# Antibody variants against a Phaeodactylum tricornutum rhodanese domain-containing protein

The target, a rhodanese domain-containing protein from Phaeodactylum tricornutum: MQSLLADLDTNGRGKTRTVALDVRSPAEVSQTGPLSPSVITFPLNLIQEGAFAMPEKEFQKKYGIAKPLPDERLVFSCKSGMRAGMAADIAAKAGYKNVVVYPGGSAEWF

The starting antibody Fv, numbered sequentially along its heavy (H:) and light (L:) chains: VH: QVQLQQSGAELVKPGASVKISCKASGYLSDIHHMNWVKQRPGKGLEWIGQIFTGFDIINYNGKFKGKATLTADKSSSTAYMQFSSLTSEDSAVYFCARYEFPTDELKVYWGQGTTLTVSS VL: DIQMTQTTSSLSASLGDRVSISCRASQDIDNLLNWYQQKPDGTVKLLIHYASSLGSGVPSRFSGSGFGTDYSLTITNLEQEDIATYFCQQLADFPLTFGAGTKLEIK

This is the structural model for those sequences.
């Protein structure tokens, strides 16, 4: 996890083909800070409400980032791993082929 | 739908080991969370741990670390929970519970339970 | 660990009644809460997921409500088959803890 985020921070989404999403609430992320500058806060409820089913233009408009592409690597984290696992389950069923879960999450990281 | 069939009741002596199976059948998702739950009379339900199938992630309740070992066999759609060093405190009914997370719905399927009796 | 508290251990009610069962979390769980029904024969079934969403095939006389730390299960127009023990479970953080259960009996 640490080397993956360092590479993302150094080389960016375009070169690494990686999107890192923290599915904790904004309040939780505010309390600890993000795992790294490149980790995007993307609360689980947005995923449960169908964010990954949304068209690319609508996703970009609503969330301010380009929708993850099916061949990009999606990395999910939360506090202890449960919410990240839920997000990964949803993403895999939505057609994302390269999904990664950080099992320790923020509790292990900090 | 999905059905979970657990192995039969076990009567064992203190200090023994036991392995309980949970076989899934029906229309199965490749990705699911197989959970194990202990129920003692008067103690309610205790979550033991989970295998996140497809990602090979295993999480244990700290109370059961070193006591329970969770494994799965994808080819037979069967999950296993093994206990070691059994005591009378381990006498309980044990359930497997399969969680699947579609976008807007959670599906949870429970096994019928397996009674474990640890008796001298 | 997140504690889940069901302060009422047993309830007695009549056919046709409305009852509510409470469940409190020791911290905010963001509606990541399930309700289960365990029949006297030991079989367990999902009733409510995500605090308020009805499980597949569950009668509409069951409903869930709440947010933050305070949640409840409501059963209207009680029927004989509603004799069971009802458990809440949080899904926010490991370990995935349950409430102690509330046993419903019908007079």
């Amino acid at each position: 996890m640490q080397s993956l985020l360092a590479d993302l921070d150094t080389n960016g989404r375009g070169k690494t083909r990686t999107v890192a999403l923290d599915v904790r609430s904004p309040a939780e992320v505010s309390q600890t800070g993000p795992l790294s500058p490149s980790v995007i806060t993307f609360p689980l409820n947005l995923i449960q409400e169908g964010a990954f089913a949304m068209p690319e233009k609508e996703f970009q408009k609503k969330y301010g980032i380009a929708k993850p592409l099916p061949d990009e690597r999606l990395v999910f984290s939360c506090k202890s791993g449960m919410r990240a696992g839920m997000a990964a389950d949803i993403a895999a069923k939505a057609g994302y082929k390269n999904v990664v879960v950080y099992p320790g999450g923020s509790a292990e990281w900090f | 739908q999905v059905q979970l069939q657990q192995s039969g009741a076990e009567l064992v002596k203190p200090g023994a080991s036991v392995k309980i199976s949970c076989k899934a059948s029906g229309y199965l998702s490749d990705i699911h969370h197989m959970n194990w739950v202990k129920q003692r009379p008067g103690k309610g339900l205790e979550w033991i741990g989970q295998i996140f199938t497809g990602f090979d992630i295993i999480n244990y309740n700290g109370k059961f670390k070193g006591k329970a070992t969770l494994t799965a066999d994808k080819s037979s759609s069967t999950a296993y929970m093994q206990f070691s060093s059994l005591t009378s405190e381990d006498s309980a009914v044990y359930f497997c519970a399969r969680y699947e997370f579609p976008t807007d719905e959670l599906k949870v399927y429970w096994g019928q339970g397996t009674t474990l009796t640890v008796s001298s | 660990d997140i504690q889940m508290t069901q302060t009422t251990s047993s309830l007695s009610a009549s056919l046709g009644d409305r009852v509510s069962i409470s469940c409190r979390a020791s911290q905010d769980i963001d509606n990541l809460l399930n309700w289960y029904q365990q029949k006297p024969d030991g079989t367990v079934k999902l009733l409510i997921h995500y605090a308020s969403s009805l499980g597949s095939g569950v009668p509409s006389r069951f409903s869930g409500s709440g947010f933050g730390t305070d949640y409840s299960l409501t059963i209207t127009n009680l029927e004989q088959e509603d004799i069971a023990t009802y458990f809440c479970q949080q899904l926010a953080d490991f370990p995935l803890t349950f409430g102690a259960g509330t046993k419903l009996e019908i007079k």

All structures and effects on binding are computer predictions, not measurements.

## H:P102T

Q: H:Pro102, in CDR-H3 of the starting parent, grazes target Lys93. Is H:P102T predicted to disrupt association with the target?

A: Yes, severely. The model finds no reliable binding position for this variant. Threonine's hydroxyl or early branching may suit the loop poorly, but so faint an original contact does not explain the loss.

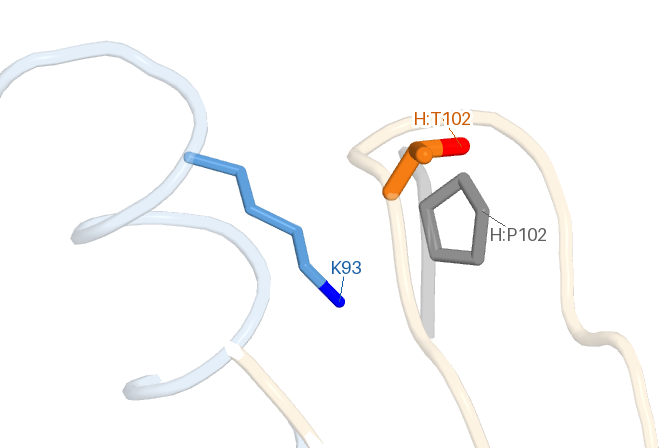
H:P102T beside target Lys93, overlaid on the parent's pose, with the old side chain gray, the new one orange and target residues blue. Only one of the repeated predictions is pictured each time, with dashes for its possible hydrogen bonds; some don't hold up in repeat predictions, and the text doesn't count them.

## H:F101L

Q: H:Phe101, in CDR-H3, rests against Met82, Met86 and Asp89 on a target helix. Where does H:F101L land relative to the parent?

A: Far below it in predicted binding, with no dependable placement. Leucine is hydrophobic too, but probably cannot cover the two methionines as a broad, flat ring does.

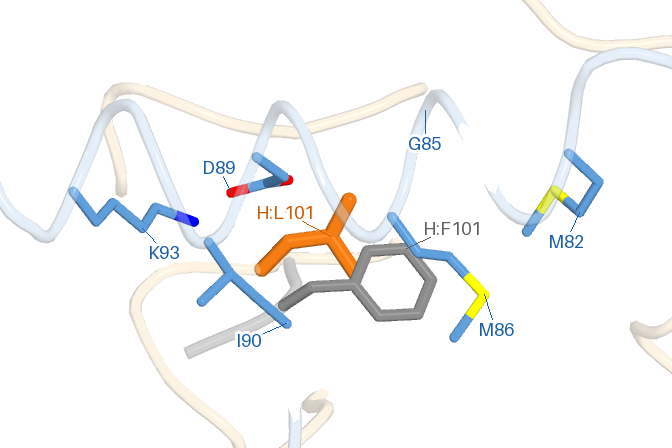
H:F101L overlaid on the parent's pose, near target Met82, Met86 and Asp89.

## H:S29V/L:A92P

Q: H:Ser29, in CDR-H1, brushes target Lys93, while the backbone of L:Ala92, in CDR-L3, hydrogen-bonds to target Arg83. What impact does H:S29V/L:A92P have on binding strength?

A: Predicted binding strength decreases sharply, and the arrangement of the complex becomes uncertain. Proline restricts the backbone and could misalign the bond to Arg83, although either replacement may be responsible.

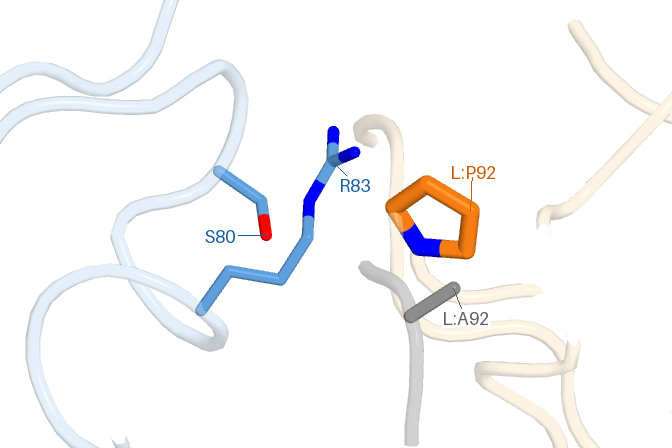
L:A92P with target Ser80 and Arg83.

## L:D30N/L:D93P

Q: L:Asp30, in CDR-L1, lightly touches target Ser25. L:Asp93, in CDR-L3, lies against target Lys79, hydrogen-bonds to Ser80 and forms a salt bridge with Arg83. Does L:D30N/L:D93P disrupt association?

A: Yes, modelled association is badly disrupted, leaving no trustworthy pose. Both replacements remove negative charge, and proline cannot supply the salt bridge. That seems the likelier cause, but the pair does not separate their effects.

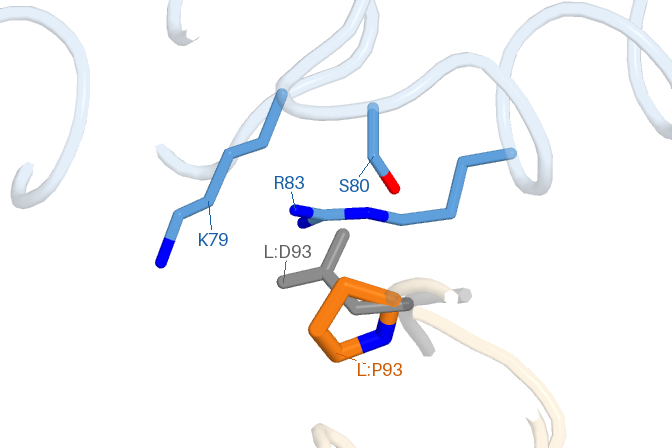
L:D93P overlaid on the parent's pose, near target Lys79, Ser80 and Arg83.

## H:F101Y

Q: H:F101Y adds a hydroxyl to the ring that meets target Met82, Met86 and Asp89. Where does this variant land relative to the parent?

A: Far below it, according to the prediction, which cannot place the antibody with confidence. An aromatic ring alone appears insufficient. The hydroxyl may crowd the site or become buried without a hydrogen-bond partner.

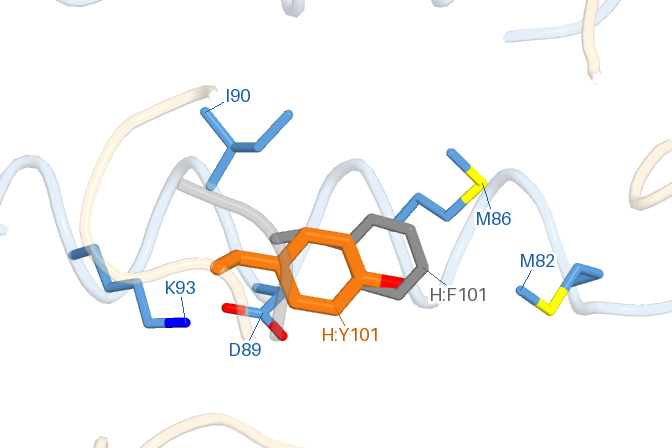
H:F101Y overlaid on the parent's pose, near target Met82, Met86 and Asp89.

## H:F52N/H:D104E

Q: H:Phe52, in CDR-H2, covers target Gly85, Ala88 and Asp89, while H:Asp104, in CDR-H3, just reaches target Gln48. How does H:F52N/H:D104E affect binding strength?

A: Computed binding strength falls steeply. Neither new residue keeps a stable contact with the target. H:Ile31 also loses its backbone hydrogen bond to target Lys93, and H:Phe101 its packing against target Met82. Glycine and alanine leave a shallow helix surface that a ring can cover, probably better than small, polar asparagine, though this pair alone cannot assign the loss.

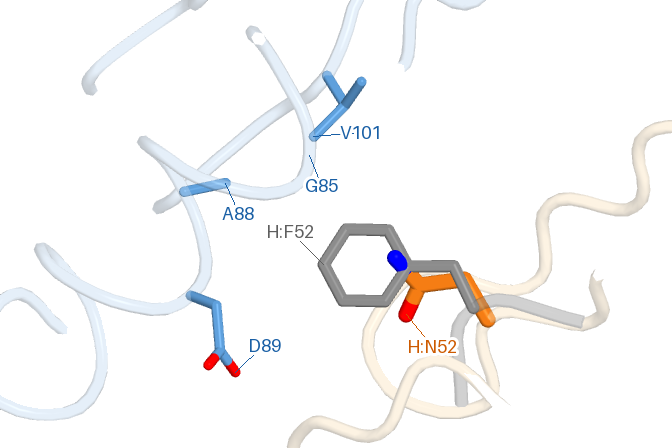
H:F52N with target Gly85, Ala88, Asp89 and Val101.

## L:D93T

Q: L:Asp93 engages target Lys79, Ser80 and Arg83. Does L:D93T disrupt association?

A: Yes, the predicted disruption is large, and no convincing complex emerges. Threonine can hydrogen-bond but cannot form a salt bridge. This single replacement suggests that negative charge matters beside the target's lysine and arginine.

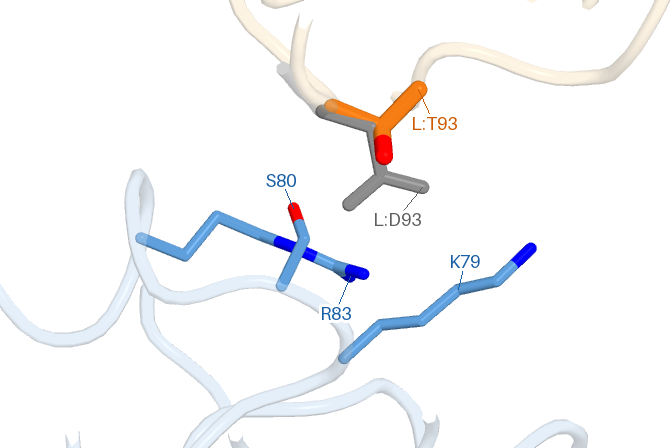
L:D93T overlaid on the parent's pose, near target Lys79, Ser80 and Arg83.

## H:F101D/H:P102L

Q: H:Phe101 contacts target Met82, Met86 and Asp89, and its neighbor H:Pro102 skims target Lys93. Where does H:F101D/H:P102L land relative to the parent?

A: Far below it in the model, with the binding position unresolved. Aspartate would put negative charge against two methionines and near target Asp89, a plausible mismatch. The pair does not reveal what leucine does by itself.

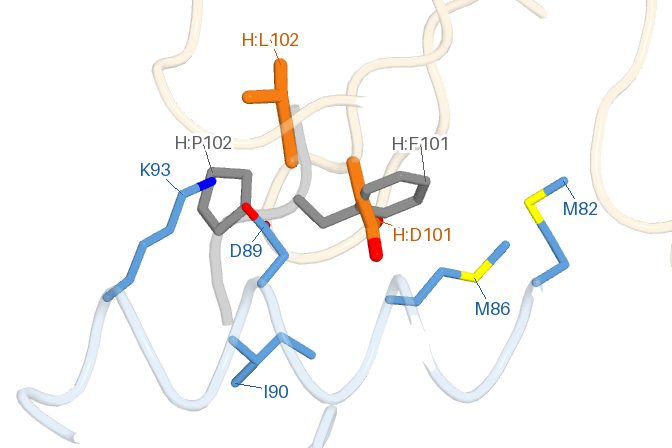
H:F101D/H:P102L with target Met82, Met86, Asp89, Ile90 and Lys93.

## H:F52N/H:I57W

Q: In CDR-H2, H:Phe52 lies over target Gly85, Ala88 and Asp89, and H:Ile57 touches Val101 on a target strand. What impact does H:F52N/H:I57W have on binding strength?

A: Expected binding strength decreases greatly, and no pose is reliable. Tryptophan evidently does not make up for the missing phenylalanine ring, and its bulk may add crowding of its own.

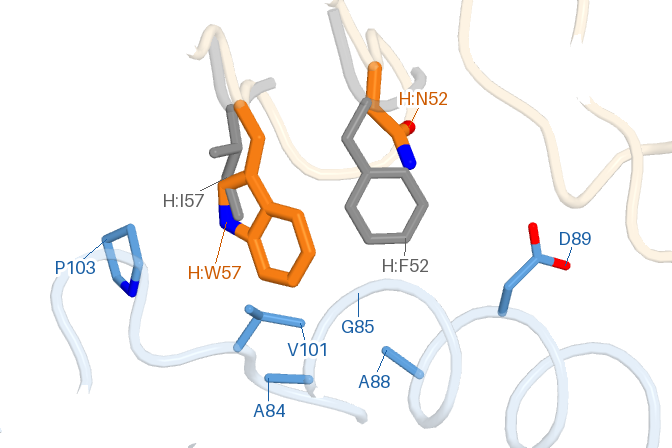
H:F52N/H:I57W overlaid on the parent's pose, near target Gly85, Ala88, Asp89 and Val101.

## H:F52L/H:F101L

Q: H:Phe52 and H:Phe101 together cover a target helix from Met82 to Asp89. Does H:F52L/H:F101L disrupt association?

A: Yes, heavily, in the prediction, and the antibody's placement is uncertain. Hydrophobicity without the ring shapes seems inadequate. Because H:F101L alone already causes a large loss, this variant says little about leucine at H:52.

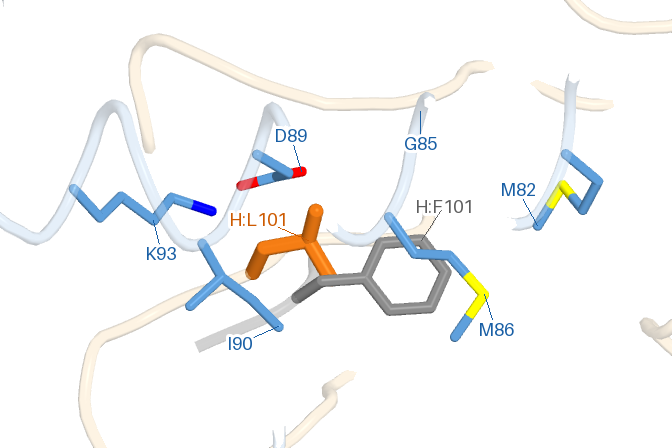
H:F101L overlaid on the parent's pose, near target Met82, Gly85, Met86 and Asp89.

## H:D104E

Q: H:Asp104 makes only glancing contact with target Gln48. Where does H:D104E alone land relative to the parent?

A: About on par in predicted binding, so the parent stays. Glutamate keeps the charge and makes no lasting target contact, suggesting that this side chain contributes little. That points to H:F52N as the main cause of the earlier loss with H:F52N/H:D104E.

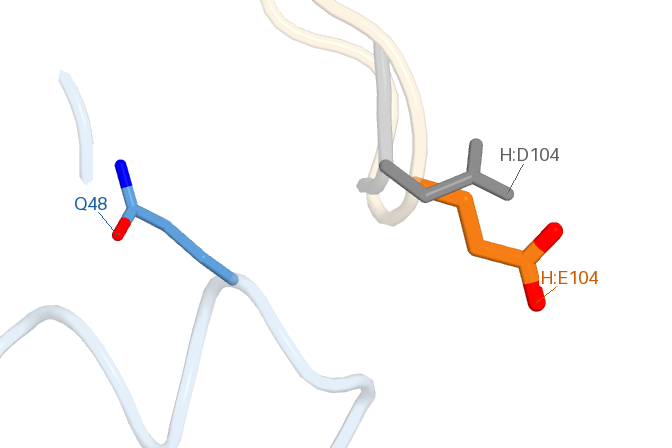
H:D104E with target Gln48.

## H:F101M

Q: H:F101M puts a flexible, sulfur-containing chain where the ring meets target Met82, Met86 and Asp89. What is the impact on binding strength?

A: Modelled binding strength drops sharply, with no well-defined complex. Taken with leucine and tyrosine, this suggests that the site needs phenylalanine's particular combination of flatness, size and nonpolar character.

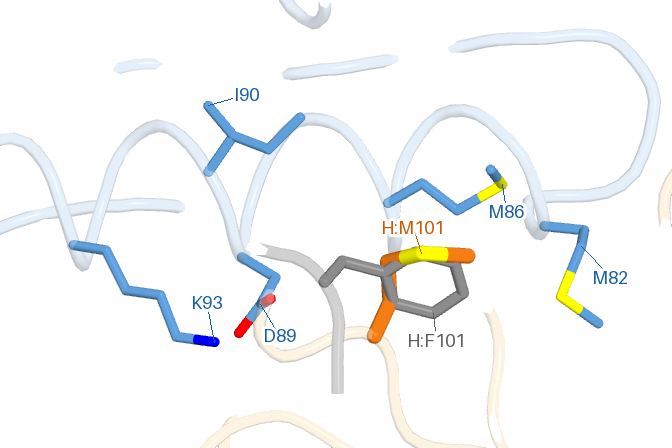
H:F101M with target Met82, Met86, Asp89, Ile90 and Lys93.

## L:D93L/L:F94A

Q: L:Asp93 pairs with target Arg83 and touches Lys79 and Ser80. L:Phe94 lies against target Ser80, Gly81 and Met82, and its backbone hydrogen-bonds to Ser80. Does L:D93L/L:F94A disrupt association?

A: Yes, computed association suffers greatly, and the model settles on no credible pose. CDR-L3 gives up both a charge and a ring. Replacing L:Asp93 alone already causes a large loss, so the ring's share is unknown.

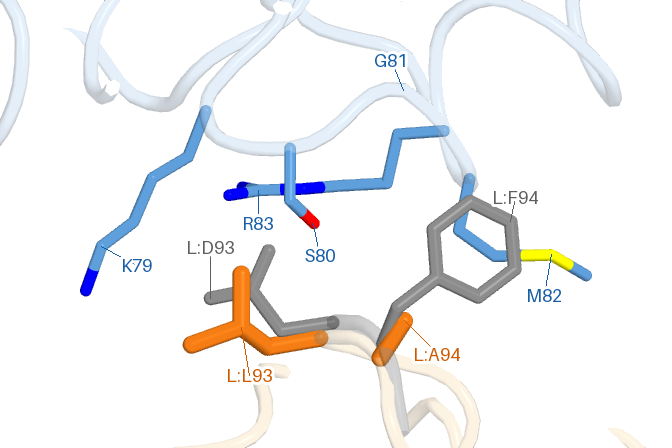
L:D93L/L:F94A overlaid on the parent's pose, near target Lys79, Ser80, Gly81, Met82 and Arg83.

## H:P102L

Q: H:Pro102 only grazes target Lys93. Where does H:P102L alone land relative to the parent?

A: Above it in predicted binding, and this variant becomes the parent. H:Leu102 packs against Lys93. The backbone of H:Phe101 gains hydrogen bonds to target Asp89 and Lys93, and H:His33 now packs against Asp89.

Leucine probably reaches the nonpolar stem of the lysine, which shorter, polar threonine would do poorly, and may let the loop settle closer. The result also implicates aspartate in the loss with H:F101D/H:P102L.

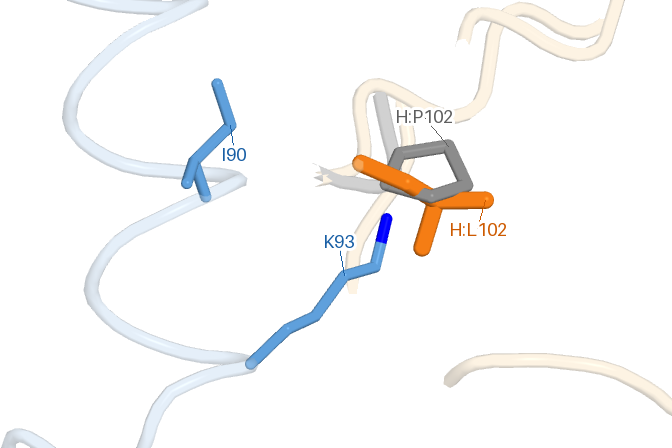
H:P102L with target Ile90 and Lys93.

## H:T103I/L:A92L

Q: In the parent carrying H:P102L, H:Thr103 in CDR-H3 brushes target Gln48, Glu49, Gly50 and Ile90. The backbone of L:Ala92 hydrogen-bonds to target Arg83. What impact does H:T103I/L:A92L have on binding strength?

A: Predicted binding strength increases, and both replacements join the parent. H:Ile103 packs against Gly50 in a target loop. L:Leu92 keeps the backbone bond to Arg83 and adds packing against it, while H:Phe101 loses its backbone bond to target Asp89. The added nonpolar contact plausibly outweighs that loss, but neither replacement can be credited separately.

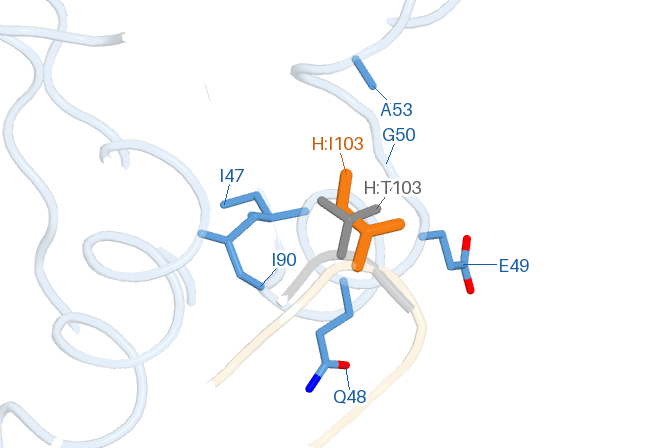
H:T103I with target Gln48, Glu49, Gly50 and Ile90.

## H:I31G

Q: H:Ile31, in CDR-H1, sits against target Asp89 and Ala92, and its backbone hydrogen-bonds to target Lys93. Does H:I31G disrupt association?

A: Yes, predicted association is far poorer than the parent's, with no dependable pose, so isoleucine stays. Glycine removes the packing side chain and may loosen the backbone that meets Lys93.

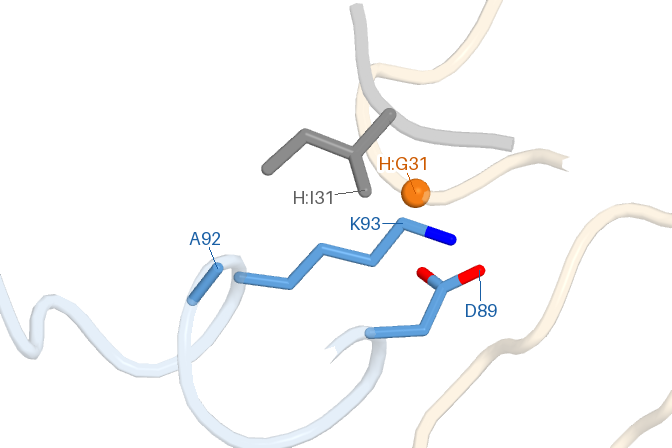
H:I31G overlaid on the parent's pose, near target Asp89, Ala92 and Lys93.

## What the predictions favor

The best design carries H:P102L/H:T103I/L:A92L. Its predicted binding is far better than the starting antibody's, and its interface is modelled with confidence.

Its sequence: VH: QVQLQQSGAELVKPGASVKISCKASGYLSDIHHMNWVKQRPGKGLEWIGQIFTGFDIINYNGKFKGKATLTADKSSSTAYMQFSSLTSEDSAVYFCARYEFLIDELKVYWGQGTTLTVSS VL: DIQMTQTTSSLSASLGDRVSISCRASQDIDNLLNWYQQKPDGTVKLLIHYASSLGSGVPSRFSGSGFGTDYSLTITNLEQEDIATYFCQQLLDFPLTFGAGTKLEIK

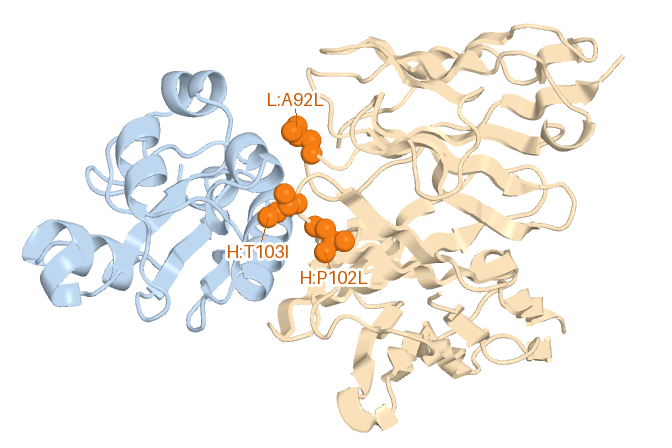
The whole final complex, with the target pale blue, the binder pale orange and side chains that differ from the start as orange spheres.

The predictions favor close coverage of the target helix from Met82 to Lys93. They call for phenylalanine at H:101 against the methionines, and support a ring at H:52 over Gly85 and Ala88, and isoleucine at H:31 against Ala92. At the target's Lys79, Ser80 and Arg83, they favor aspartate at L:93, with L:Phe94 alongside.

Other modelled contacts are never varied: H:His33 with target Asp89, H:Phe55 with the strand valines, L:Leu32 with Leu44 and Arg83, L:Tyr50 with Gln48 and Met86, and L:Leu96 with Met82.

Predicted gains come from larger aliphatic side chains where side-chain contact is light: leucine at H:102 against target Lys93 and, as a pair, isoleucine at H:103 and leucine at L:92 against target Gly50 and Arg83. H:104 accepts either acidic residue.

The predictions argue against even conservative replacements of H:Phe101, against removing the charge at L:93, and against threonine at H:102 or glycine at H:31. Asparagine at H:52 and proline in CDR-L3 also look unfavorable, though that evidence comes only from paired replacements.